# Nanobody mutations at the interface with Prp

The target is the ribosomal processing cysteine protease Prp from Bacillota.

Target sequence: MTKVEFFQDKKSNILGYIIDGHTGYDEYGKDIVCAAVSVLAQTGVISLQRNLKLENLTCVIKDGYIQVELPKKINDDDFKNAQIVLKTVLVGIESIMESYSGYITLKYREV

Starting nanobody, numbered sequentially along the chain: DVQLQASGGGSVQAGGSLRLSCVASQNIRSLVSIGWYRQVPGSQRERVALIFGADTDYAGSVEGRFTISRDNAKNSIYLQMNNLKPEDSAVYYCRALDGTIYWGQGTQVTVSS

All structures and binding effects described here are computed, not observed experimentally.

## The loops facing target L106 and E94

Step 1 introduces S33Y and G99V, which are predicted to make the binder far worse at holding the target. In the reference, initially the starting design, CDR1 residue S33 hydrogen-bonds to target E94, and CDR3 residue G99 forms a backbone hydrogen bond with target L106. The variant cannot be placed reliably. Either larger side chain could crowd these close contacts.

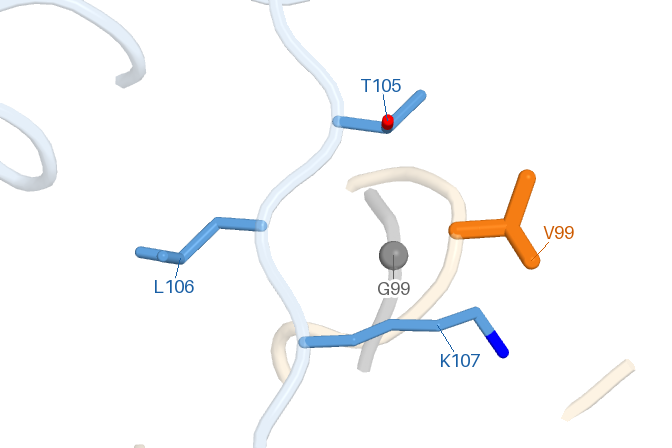
G99V near target T105, L106 and K107, overlaid on the reference pose, with the old side chain gray, the new one orange and target residues blue. Dashes in these pictures mark polar contacts in a single prediction; the text counts only contacts that most of the models share.

Step 2, combining V32P, L50P and G99A, gives a much worse predicted binder. In the reference, V32 in CDR1 rests against target L106, K107 and Y108, while L50 in CDR2 grazes target E94. No dependable pose emerges. The prolines may distort the backbone, and G99 is again replaced.

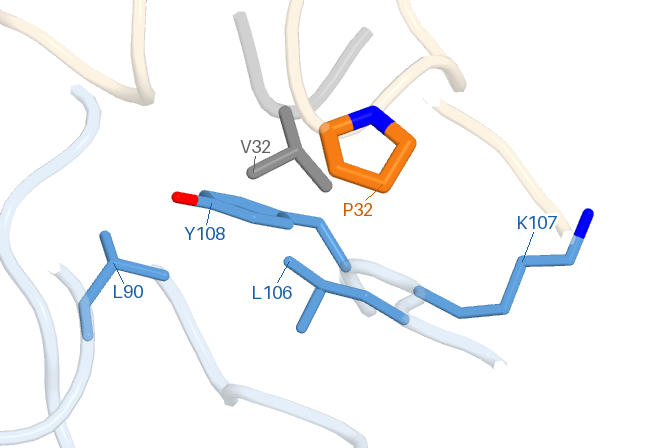
V32P beside target L90, L106, K107 and Y108.

In step 3, R95Y with G99N is classified as strongly affinity-reducing in the model. R95 in CDR3 forms salt bridges with target E94 and E98, which neutral tyrosine cannot reproduce. The binding mode becomes uncertain, and either mutation could be responsible.

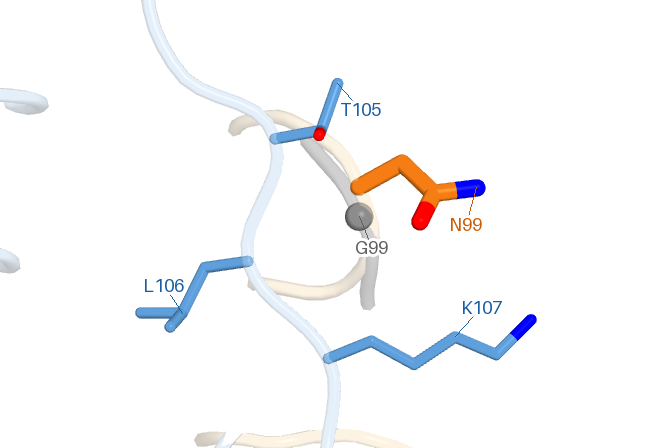
G99N beside target T105, L106 and K107.

Step 4 evaluates S33T, R95L and D98V, and the computed call is highly unfavorable. The pose is unresolved even with G99 intact. D98 in CDR3 only brushes target L106 and K107, so losing the charge of R95 or adding a branch at position 33 seems the likelier cause.

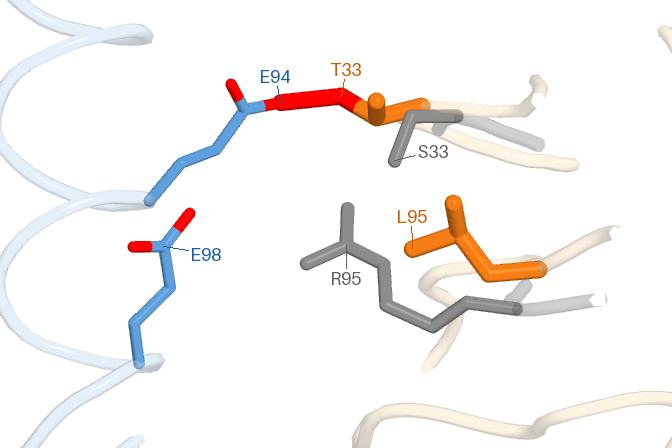
S33T and R95L with target E94 and E98.

## CDR1 and its neighbors

Step 5, comprising R29S, S30Y and I34M in CDR1, is annotated as affinity-reducing by prediction. R29 lightly touches target Q8 and K10, whereas serine reaches only Q8. Position 30 trades a marginal contact with target Y108 for one with E110, and position 34 has no stable contact in either form. These small shifts do not explain the decline.

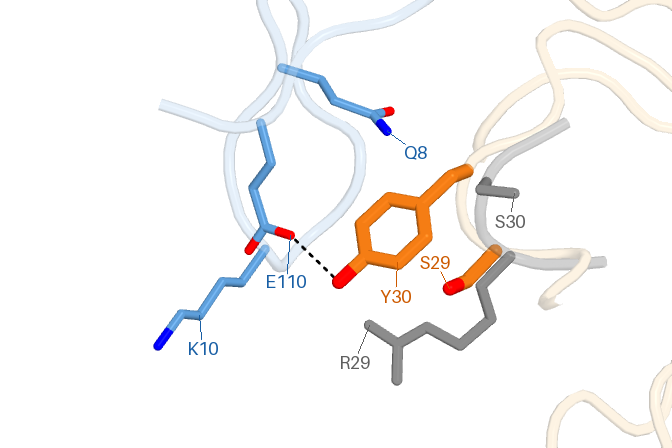
S30Y and R29S with target Q8, K10 and E110.

In step 6, L31I, S33H, L50G and D98L are predicted to leave the binder much less able to hold the target. Of the original residues, only S33 makes more than a glancing contact, its hydrogen bond to target E94. The variant has no reliable placement. Histidine may be too large there, or L50G may loosen the nanobody's own fold.

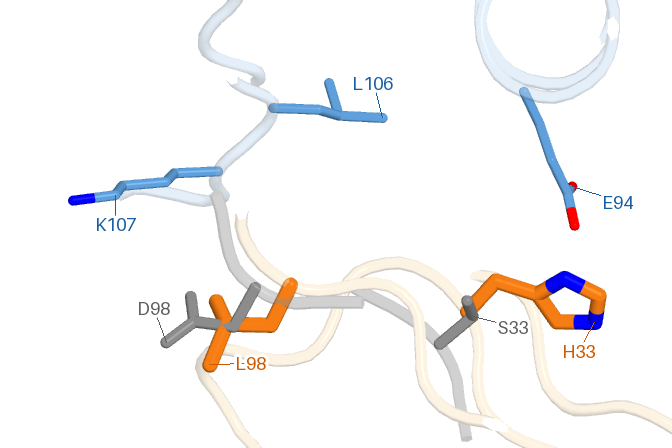
S33H and D98L with target E94, L106 and K107.

Step 7, combining V32F, F52R and L97I, gives a better predicted binder. F32 retains valine's contacts with target L106, K107 and Y108 and extends to F6 and L90, suggesting that the ring fills this hydrophobic patch more completely. In CDR2, F52 only skims target L90, V91 and Y108, whereas R52 packs against L90 and E94 and forms a salt bridge with E94, although it lies near the like charge of target K87. In CDR3, I97 keeps leucine's packing on target M97 and L106 but not on E94.

Elsewhere, binder A54 gains a backbone hydrogen bond to target S12, and S33 loses its bond to target E94. No mutation can be credited alone, and all three enter the new reference.

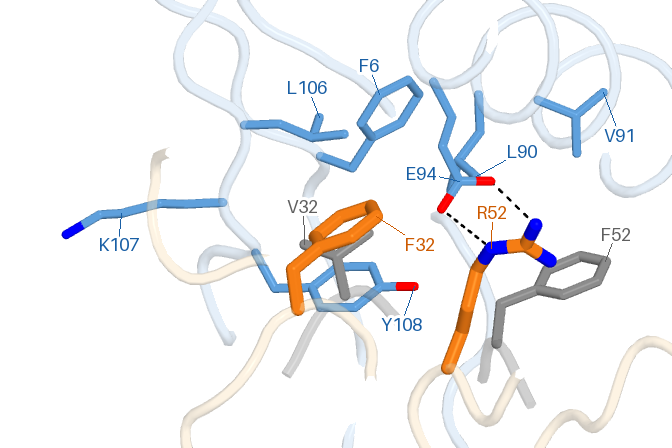
V32F and F52R with target F6, L90, V91, E94, L106, K107 and Y108.

## CDR2 and CDR3 along the target helix

In step 8, L50D, R95H, G99Q and I101V are classified as sharply reducing predicted affinity. In the reference, R95 pairs with target E98, and I101 in CDR3 lies against target M97 and E98. The variant's pose is uncertain. Histidine is short and mostly neutral, D50 would add negative charge near target E94, and G99 is replaced, so several causes are plausible.

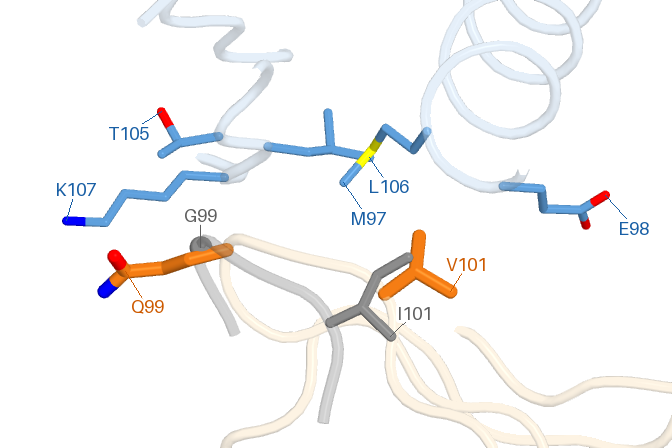
G99Q and I101V with target M97, E98, T105, L106 and K107.

Step 9 tests R52G, T100P and I101V, and the computed call is strongly unfavorable. Glycine gives up R52's salt bridge and packing, leaving no persistent contact. In CDR3, T100 grazes target M97, I104 and T105, and proline only T105. V101 meets target S101 in place of M97 and E98. Reduced contact with the helix probably underlies the decline.

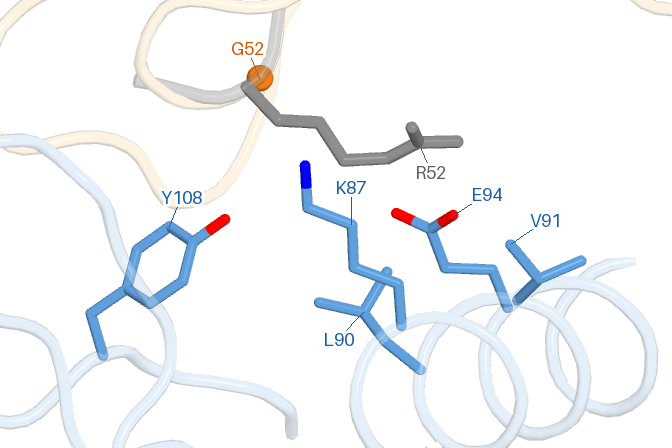
R52G with target K87, L90, V91, E94 and Y108.

Step 10, comprising D55E, I97F, G99R and I101F, is annotated as a large predicted loss of affinity. In the reference, D55 in CDR2 forms a salt bridge with target K87, while I97 and I101 flank target M97. No trustworthy pose is found. Glutamate preserves the charge, so three bulky additions to CDR3 are the more likely obstacle.

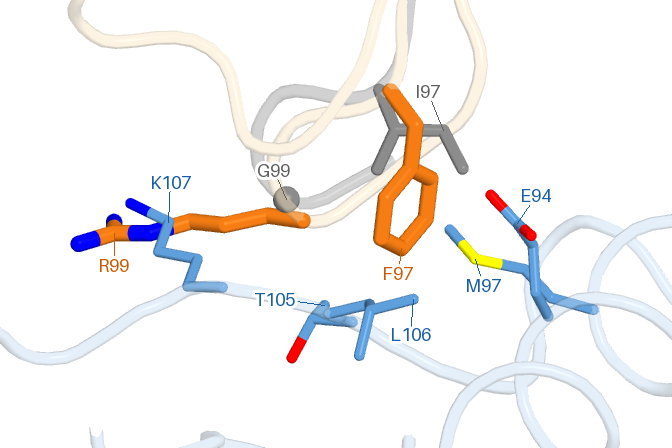
G99R and I97F, overlaid on the reference pose, with target E94, M97, T105, L106 and K107.

In step 11, R52W and T100Q are predicted to weaken the binder's hold. Tryptophan packs against target K87 and L90 but forfeits the salt bridge with E94. Q100, like threonine, makes only light contacts, now with target M1 and M97. Together with step 9, this suggests that bulk at position 52 does not replace arginine's charge.

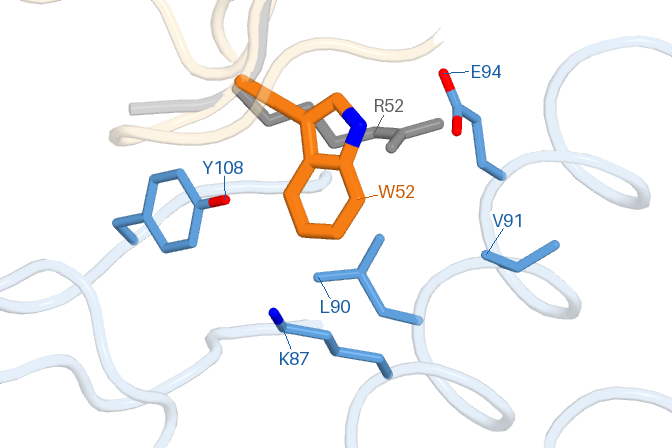
R52W with target K87, L90, V91, E94 and Y108.

Step 12, pairing D55W with G99S, gives a far worse predicted binder. Tryptophan cannot form D55's salt bridge with target K87, and serine adds a side chain where the binder backbone meets target L106. The model cannot settle on a pose, and the two effects are not separable.

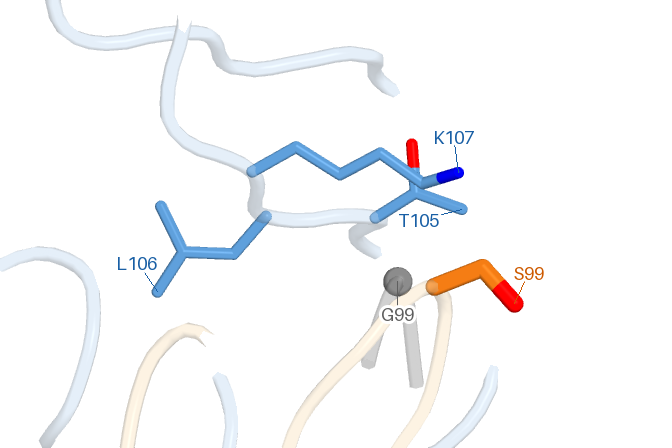
G99S, overlaid on the reference pose, with target T105, L106 and K107.

## The rim and the hydrophobic patch

In step 13, A54L with I101L is classified as affinity-enhancing in the model. L54 in CDR2 keeps the backbone hydrogen bond to target S12 and adds packing against K11 and S12. L101 contacts target M97 and E98 as isoleucine does. The added surface at position 54 may explain the gain, though it is not isolated. Both mutations are carried forward.

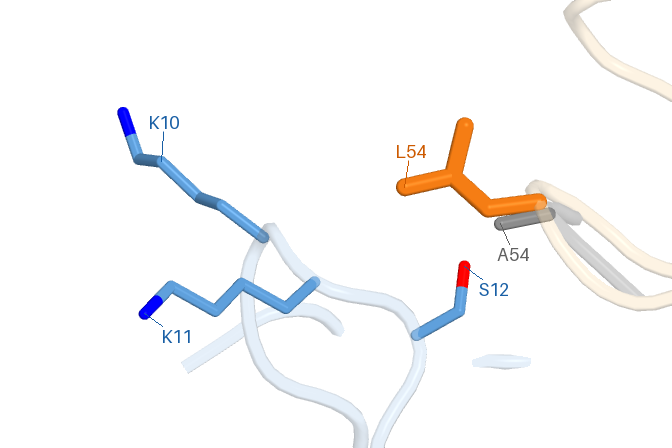
A54L with target K10, K11 and S12.

Step 14 evaluates L54N, G99I and T100V, and the computed call is very unfavorable. Asparagine replaces the nonpolar side chain lying against target K11 and S12, while T100V alters only slight contacts. As with every G99 replacement so far, no pose is reliable, suggesting that the backbone pairing with target L106 needs glycine's small size or flexibility.

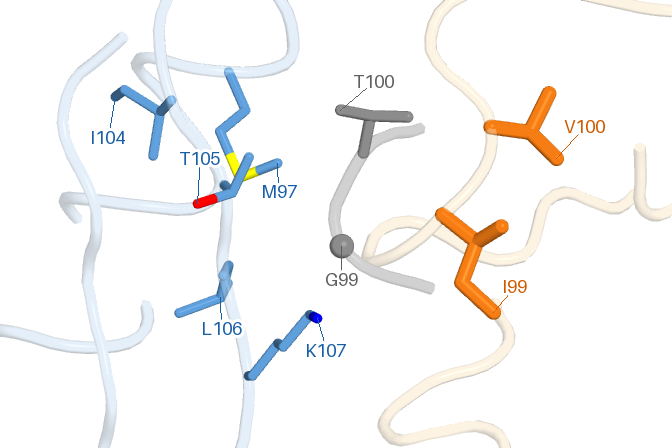
G99I and T100V, overlaid on the reference pose, with target M97, I104, T105, L106 and K107.

Step 15, comprising S30E, L31A, D98Y and T100E, is annotated as affinity-enhancing by prediction. Binder positions 30, 31 and 98 make no sustained contact before or after. E100 packs against target M1 in place of threonine's light contacts, and S33 regains its hydrogen bond to target E94. The effect may be partly indirect, through loop conformation. All four mutations join the reference.

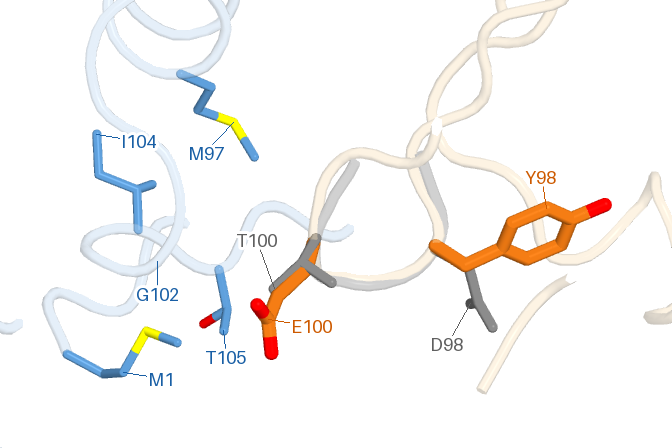
T100E and D98Y with target M1, M97, G102, I104 and T105.

In step 16, F32D and D55W are predicted to make the binder far worse at holding the target. D32 still contacts target K107 and Y108 and hydrogen-bonds to the Y108 backbone, but loses the ring's packing on F6, L90 and L106. D55, by now only grazing target S12, becomes a tryptophan lying against K87 and L90. S33 loses its bond to target E94, and R52 no longer contacts L90 or lies near K87. Placing a charge at the hydrophobic patch is probably costly, though W55 may also displace R52.

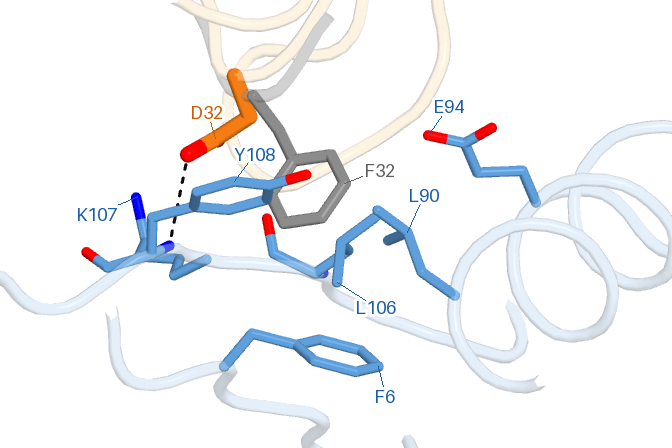
F32D with target F6, L90, E94, L106, K107 and Y108.

## The assembled interface

The best design is that of step 15, carrying S30E, L31A, V32F, F52R, A54L, L97I, D98Y, T100E and I101L. It is predicted to bind far better than the starting nanobody, with a confidently modelled interface.

Final sequence: DVQLQASGGGSVQAGGSLRLSCVASQNIREAFSIGWYRQVPGSQRERVALIRGLDTDYAGSVEGRFTISRDNAKNSIYLQMNNLKPEDSAVYYCRAIYGELYWGQGTQVTVSS

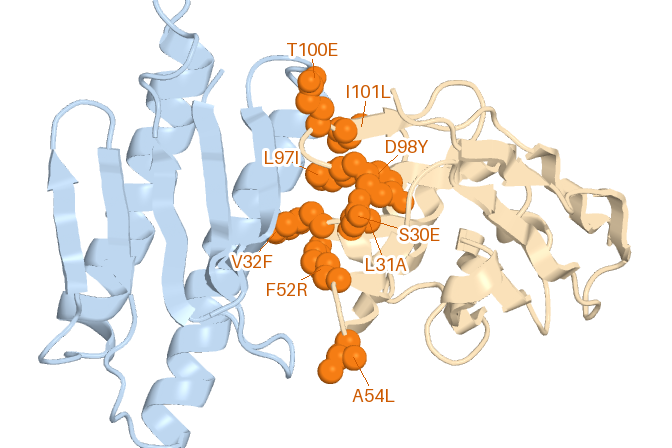
The final complex, with the target pale blue, the binder pale orange and side chains that differ from the start shown as orange spheres.

The predictions favor a binder that covers the target's hydrophobic patch and complements its acidic helix. An aromatic ring at binder position 32 fits against target F6, L90, L106 and Y108, while aliphatic residues at 97 and 101 cover target M97. Binder R52 and R95 supply positive charge to target E94 and E98, supported by hydrogen bonds from S33 and framework Y37. Binder G99 pairs with the backbone of target L106, and at the rim L54 meets target K11 and S12 while E100 meets target M1.

The predictions disfavor replacing G99, removing either arginine, enlarging S33 and putting an acidic residue at position 32. Each of these changes appears only alongside other mutations, so their individual costs remain inferences.